Engineer: A tyrosine on one strand stands out at this site, flanked by aliphatic side chains and a few charges. The target is an aminomethyltransferase folate-binding domain-containing protein from a marine sediment metagenome.

Target sequence: MATTAITPTPLVRDVVSADILDAAGTVATTPSDGWVIAAPVGPDVDLLLKFLVDATGDTITIKAGDRPPSHLSGLGDLALVLAASDVRYIMVEKGRFLQDDGTFLVVCTDAGTTCYAFTIPKIL

Starting minibinder, 66 residues: GPEEEVEAERSFLRSFLERAAEELASAGNGSDVNLVAQMQAIVEEEESARALEDLKQIFRRALRSQ

Predicted starting complex, target first:
């Protein structure tokens, strides 16, 4: 197993912002083992993912979480079919996708795909 | 062309975020103005129309009450 760990770059309130444009994208060491992404701290913060796909295209799978709410139970994994050279963003719903160990698991099929992770606070 | 599509999407999202920042500032919500500035930085660096469309939906939802 050769998972690739990502610590998200936070988008934040009430502090001097880190330079979010310096966030580095990460390729998975082994696509089928994928990325393990640290969960955002706190209930009011979500995960935002960006994928850069190479000329091959890719299928990204966000693995279903261990304890989905009852109304999301049975939805399973989310598969995203991305065209060659696509750039896509997706917001990841914690309840549906969070693993018991406090991470998100994302796998892919193409070694050329780059993943960036950010956290975004909910604005009320 | 593709460049025109990218700039059209960026222009829409730029205007949306500028308006959101103005509304948050006039309501005295300075901390959320900083968050919007970070969103603006992402939008200005993005070169893909598809990605800008994704960001439009994501940021509109994030800036509206649930």
């Amino acid at each position: 197993m050769a998972t690739t760990a990502i610590t998200p770059t936070p988008l934040v309130r009430d502090v001097v912002s880190a330079d979010i444009l310096d966030a580095a994208g990460t390729v998975a060491t082994t696509p089928s083992d994928g990325w393990v992404i640290a969960a955002p701290v706190g209930p009011d913060v979500d995960l935002l993912l960006k994928f850069l796909v190479d000329a091959t295209g890719d299928t990204i799978t966000i693995k279903a979480g261990d304890r989905p709410p009852s109304h999301l139970s049975g939805l399973g994994d989310l598969a995203l079919v991305l065209a060659a050279s696509d750039v896509r963003y997706i917001m990841v719903e914690k309840g549906r996708f969070l693993q018991d160990d406090g991470t998100f698991l994302v796998v892919c099929t193409d070694a050329g795909t780059t993943c960036y992770a950010f956290t975004i606070p909910k604005i009320l | 062309g593709p460049e025109e599509e990218v700039e059209a999407e960026r222009s829409f999202l730029r205007s949306f975020l500028e308006r959101a920042a103005e509304e948050l500032a006039s309501a005295g919500n300075g901390s959320d103005v900083n968050l919007v500035a970070q969103m603006q930085a992402i939008v200005e660096e993005e070169e893909s129309a598809r990605a800008l469309e994704d960001l439009k939906q994501i940021f509109r939802r994030a800036l509206r009450s649930q």

Analyst: That is target Y89, which meets the binder's third helix, while the second helix lies along target L11 to L21. Every structure and effect here is computed rather than measured. Each candidate makes replacements in the template, the best binder so far.

Engineer: Take L35V+S48N+R50D+A62K. Binder L35 touches target L11, P121 and I123, S48 touches V87, R50 pairs with D86 near R88, and A62 grazes I120 and I123. Is this candidate predicted to bind worse?

Analyst: No, better, and it becomes the template. K62 forms a salt bridge with target D46 and a hydrogen bond to the P121 backbone. V35 trades target L11 for R13, N48 keeps V87, and D50 sits near the like-charged D86. The lysine plausibly helps, but nothing isolates it.

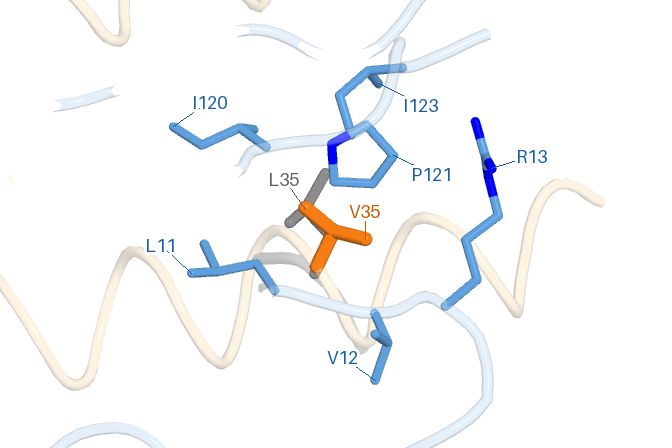
L35V, with the old side chain gray, the new one orange, and target residues including L11, R13, P121 and I123 blue. Each close-up shows one of several predicted models, with close polar atoms joined by dashes; some don't hold up in repeat predictions, and the text doesn't count them.

Engineer: In V35I+A41I+I42A+D54K, binder V35 touches target R13, P121 and I123, A41 touches L21, I42 touches L11, I20 and Y89, and D54 pairs with R88. Would you expect binding to rise or fall?

Analyst: To fall sharply, with no reliable placement of the binder. Lysine may repel target R88, and alanine probably leaves a hydrophobic hollow unfilled.

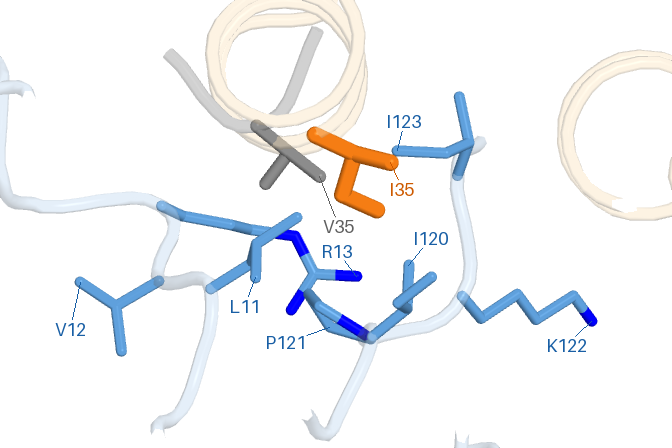
V35I laid onto the template's pose, near target L11, R13, P121 and I123.

Engineer: What about A51W+I58Y? Binder A51 rests on target V87 and Y89, with a backbone hydrogen bond to V87, and I58 lies against L48, Y89 and I90. A predicted upgrade or downgrade?

Analyst: A large downgrade, without a dependable complex. Both positions lie close to the target's strands, so aromatic rings may not fit.

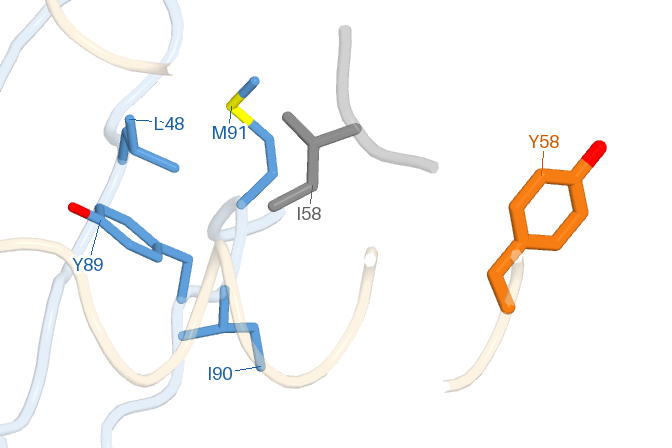
I58Y laid onto the template's pose, beside target L48, Y89, I90 and M91.

Engineer: Next is Q38L+I58F. Binder Q38 touches target L11 and I20 and hydrogen-bonds to the V12 and V15 backbone; I58 sits as before. My colleague expects poorer binding. Do the predictions agree?

Analyst: Yes, far poorer, and the binding mode is uncertain. Leucine cannot make the amide's hydrogen bonds, and phenylalanine may crowd the strands. Either could be responsible.

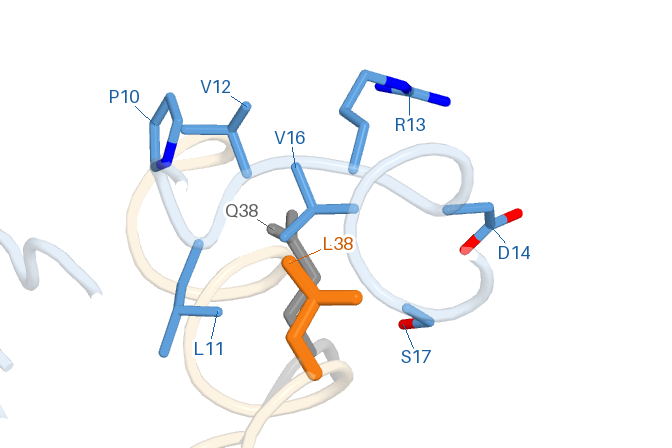
Q38L beside the target stretch from P10 to S17.

Engineer: In S31D+D50L+D54E+Q66M, binder S31 touches target R13, D50 is near D86, D54 engages R88 and Y89, and Q66 touches I123. Where does its predicted binding stand against the template?

Analyst: Behind. D31 and M66 keep their contacts, while L50 has no lasting partner. E54 retains the salt bridge and backbone hydrogen bond but stops packing against target Y89, and binder A51 loses its bond to V87. The longer acid may shift the helix.

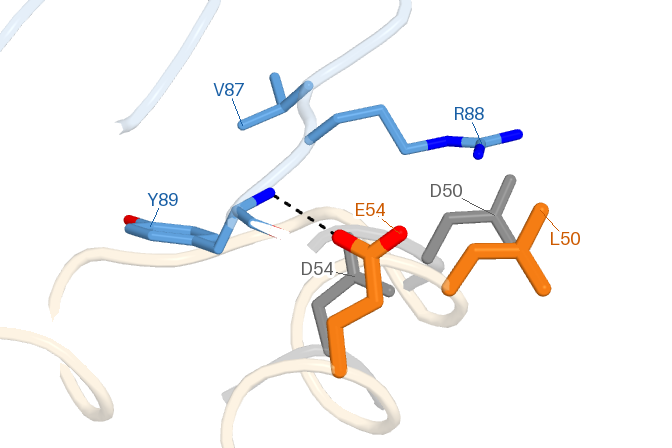
D54E and D50L beside target V87, R88 and Y89.

Engineer: Consider D32E+Q38E+E45F+L55W. Binder D32 pairs with target R13, Q38 bonds to the loop backbone, E45 touches L21, and L55 touches Y89. Is binding modelled as worse?

Analyst: Yes, much worse, and no convincing arrangement emerges. Glutamate lacks glutamine's hydrogen-bond donor and could bury a charge, though the added rings may also interfere.

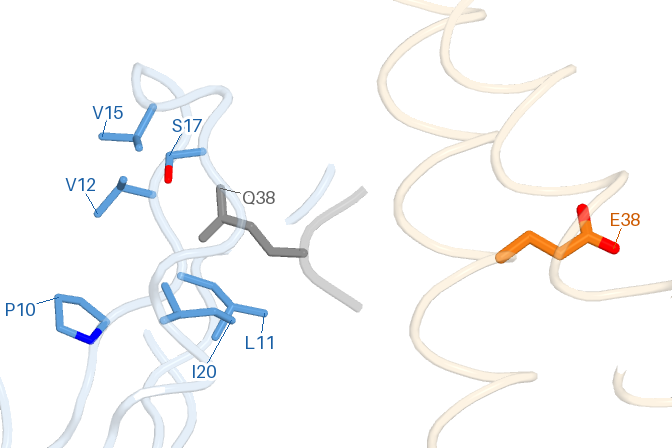
Q38E laid onto the template's pose, near target L11, V12, V15 and I20.

Engineer: In A20K+A41M, binder A20 has no regular target contact and A41 touches target L21. Should that raise or lower predicted binding?

Analyst: Raise it, most likely, so this is the new template. M41 spreads over target A18, I20 and L21. Binder A37 and Q38 gain target V16, and I42 gains F118. K20 stays off the interface, so I infer that flexible methionine helps by covering the hydrophobic patch.

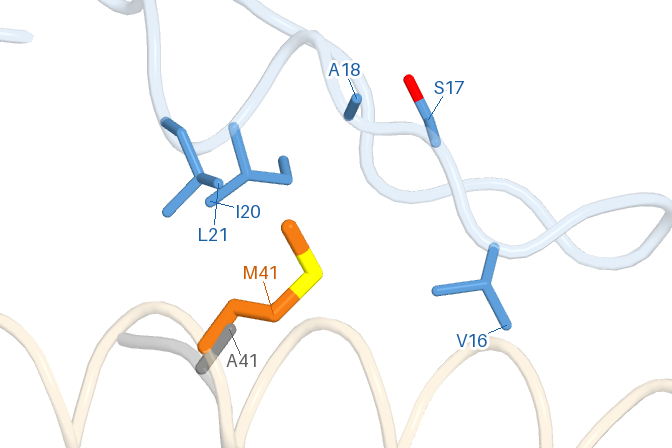
A41M against target V16, A18, I20 and L21.

Engineer: With S31Q+I42Y, binder S31 starts on target R13, and I42 among L11, I20, Y89 and F118. An upgrade or a downgrade in the predictions?

Analyst: A steep downgrade. Q31 still touches target R13, but Y42 loses I20. Binder N34 comes off target V15 and V16, and A37 off V16. The ring may lever the second helix away from that loop.

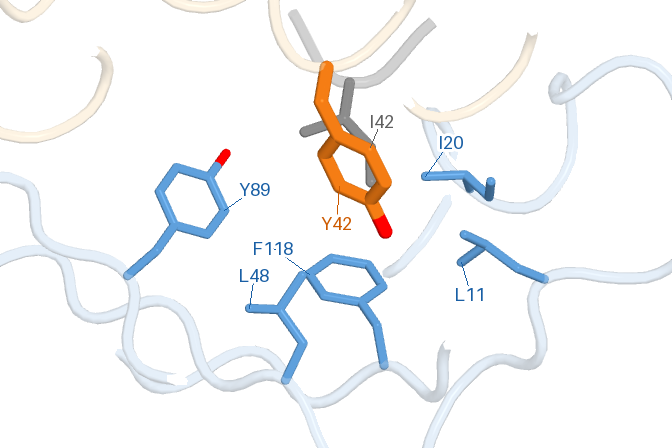
I42Y among target L11, I20, L48, Y89 and F118.

Engineer: Now S31G+N48K+R60E+K62Y. Binder S31 touches target R13, N48 touches V87, R60 has no consistent partner, and K62 pairs with D46 and bonds to the P121 and K122 backbone. Is my colleague right to expect weaker binding?

Analyst: Yes, it is predicted to be weaker. G31 only brushes target R13, K48 keeps V87, and E60 stays clear. Y62 contacts more residues, including target M91, but has a hydrogen bond to D46 in place of the salt bridge. Binder I42 also loses target L11. The charge may matter more than extra surface.

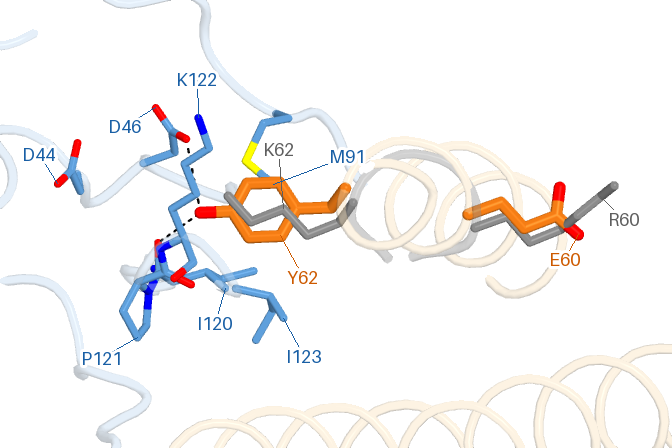
K62Y and R60E, with target residues including D46, M91, I120, P121 and K122.

Engineer: For I42E+L55Y, binder I42 occupies its hydrophobic hollow and L55 leans on target Y89. Where does computed binding land?

Analyst: Far behind the template, with no trustworthy pose. Burying a carboxylate among target L11, I20 and F118 should be costly, and tyrosine may be too bulky beside Y89.

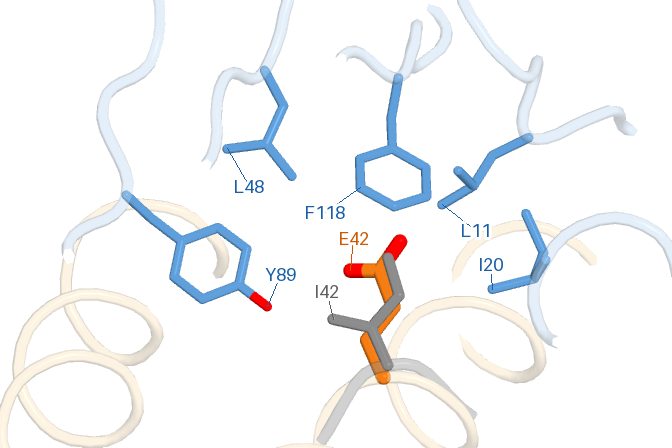
I42E laid onto the template's pose, among target L11, I20, Y89 and F118.

Engineer: In Q38N+N48G, binder Q38 touches target L11, V16 and I20 and bonds to the V12 and V15 backbone, while N48 touches V87. Will predicted binding be worse?

Analyst: Yes, worse. N38 keeps the bond to target V12, swaps V15 for S17, and loses V16. Binder M41 slips off target I20, and G48 leaves V87. The shorter amide seems to fit less well, though glycine may share the cost.

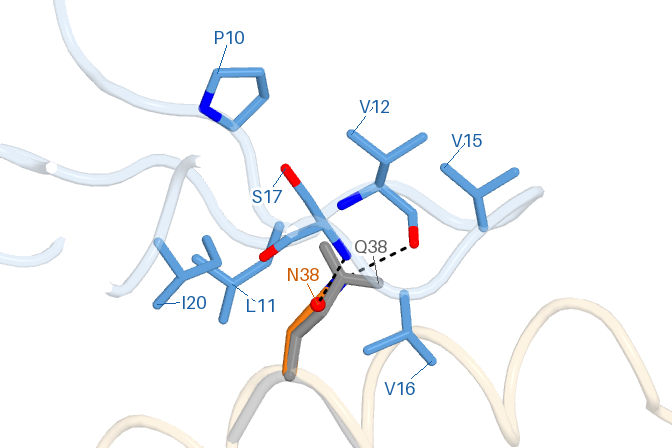
Q38N beside target L11, V12, V15, V16, S17 and I20.

Engineer: Then S15A+S31G+A37E+D50Q. Binder S15 is off the interface, S31 touches target R13, A37 touches V16, and D50 is near D86. Is binding expected to rise or fall?

Analyst: Neither; it likely stays about the same, and the template stands. A15 remains clear, G31 grazes target R13, and E37 keeps V16. Q50 removes the like-charge pairing and touches target R88. These positions seem tolerant, unless their effects cancel.

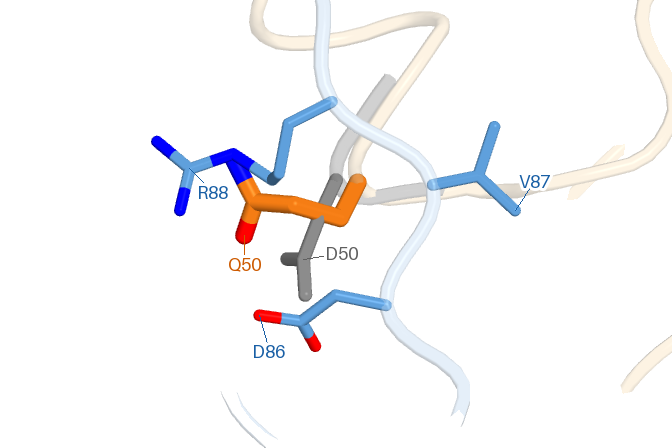
D50Q beside target D86, V87 and R88.

Engineer: In A27R+S31G+D32G+E53R, binder A27 and E53 lack steady partners, S31 touches target R13, and D32 pairs with R13 and touches L124. A modelled upgrade or downgrade?

Analyst: An upgrade, and it becomes the template. The salt bridge goes and neither arginine settles on the target. However, binder N29 now hydrogen-bonds to target R13 and the L124 backbone, and M39 reaches I120. The glycines may let the preceding loop move closer, though no single replacement can be credited.

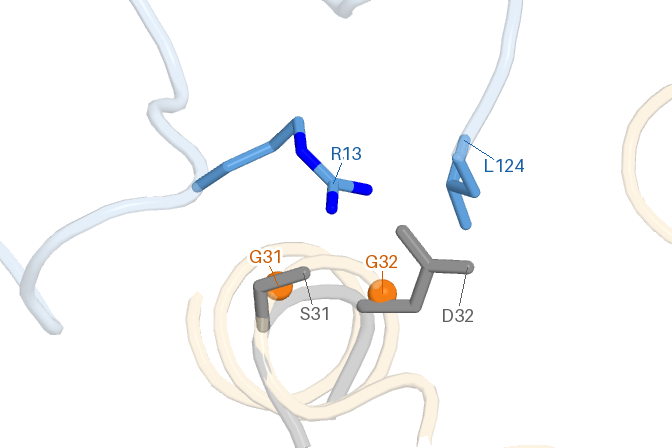
D32G and S31G near target R13 and L124.

Engineer: Take V35W+D54F+I58E+K62N. Binder V35 touches target L11, R13, P121 and L124, D54 pairs with R88, I58 covers L48 and Y89 to M91, and K62 pairs with D46. My colleague expects poorer binding. Is that the prediction?

Analyst: Yes, by a wide margin, and the binder cannot be placed with confidence. Two salt bridges become impossible, an acid faces hydrophobic strands, and tryptophan may overfill valine's space. Any of these could contribute.

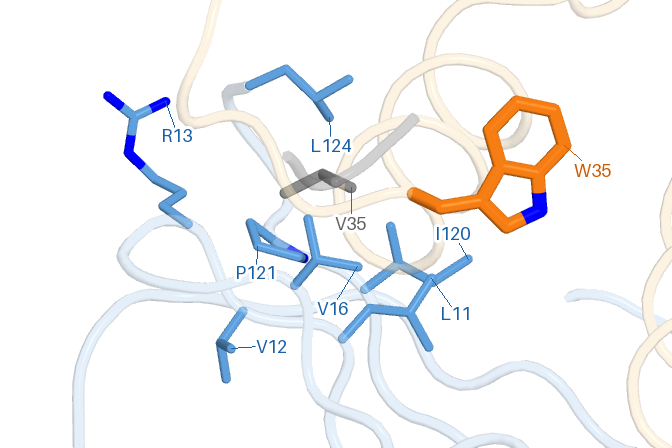
V35W laid onto the template's pose, near target L11, R13, P121 and L124.

Engineer: In N29L+V35F+E46K+L55F, binder N29 bonds to target R13 and L124, V35 sits as before, E46 pairs with K50 and bonds to Y89, and L55 touches Y89. Where does it stand on predicted binding?

Analyst: Far behind. L29 loses both bonds, and K46 faces the like-charged target K50. F55 keeps target Y89, while F35 trades R13 for I120. Binder N34 and A37 lift off the target's V15–V16 stretch. Charge repulsion, lost bonds and crowding probably combine.

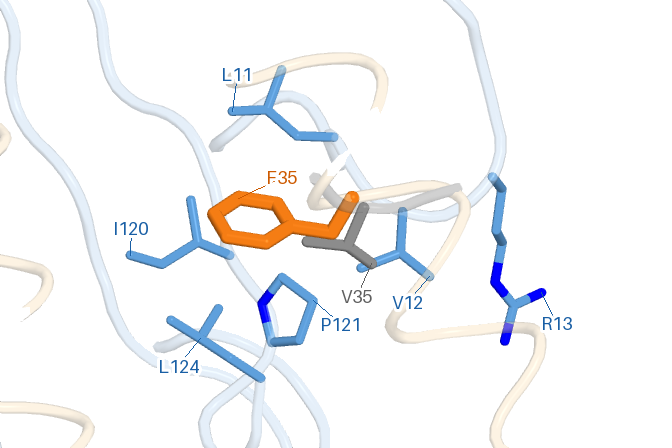
V35F among target L11, R13, I120, P121 and L124.

Engineer: For V36A+A51L, binder V36 just brushes target L124, and A51 sits against V87 and Y89. Is the predicted binding worse?

Analyst: Yes, far worse, with no credible docking. Since V36 is peripheral, I suspect leucine blocks the close backbone approach to target V87, as tryptophan may.

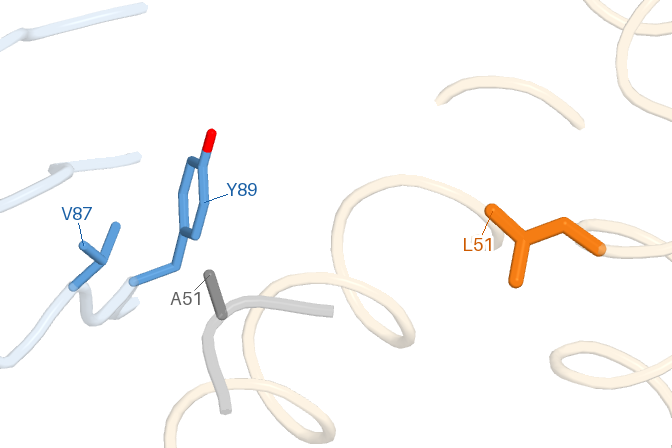
A51L laid onto the template's pose, against target V87 and Y89.

Engineer: Which design comes out best, and what does this target want?

Analyst: The best carries L35V+S48N+R50D+A62K, A20K+A41M and A27R+S31G+D32G+E53R. Its modelled interface is confident, and its predicted binding is far better than the starting design's.

Final sequence: GPEEEVEAERSFLRSFLERKAEELASRGNGGGVNVVAQMQMIVEEEENADALRDLKQIFRRKLRSQ

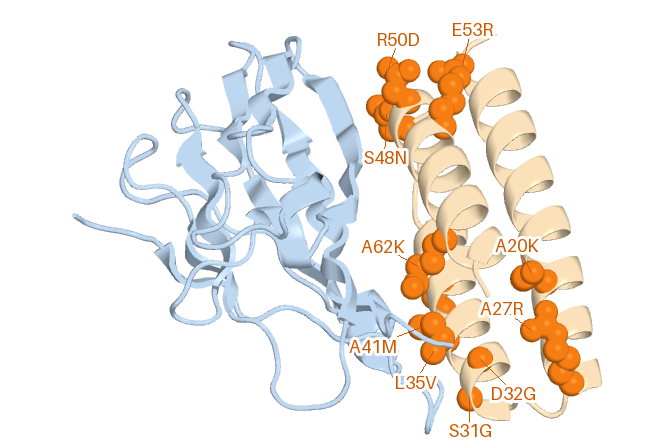
The whole final complex, with the target pale blue, the binder pale orange, and side chains that differ from the start as orange spheres.

Analyst: The predictions favor a close aliphatic fit: binder V35 by target L11 and P121, M41 over I20 and L21, I42 in the hollow beside F118, and L55 and I58 against the Y89 strand. Small A51 lets the backbones meet at target V87.

They also favor binder Q38 and N29 hydrogen-bonding to the target's loops, and complementary charges at the rim: binder E46 with target K50, D54 with R88, and K62 with D46. Binder positions 31 and 32 accept glycine, and 37 and 50 appear flexible in what they allow.

They disfavor aromatic rings at binder positions 35, 42, 55 and 58, bulk at 51, acids in the hydrophobic center, and reversed rim charges. Because replacements come in groups, these preferences remain inferences.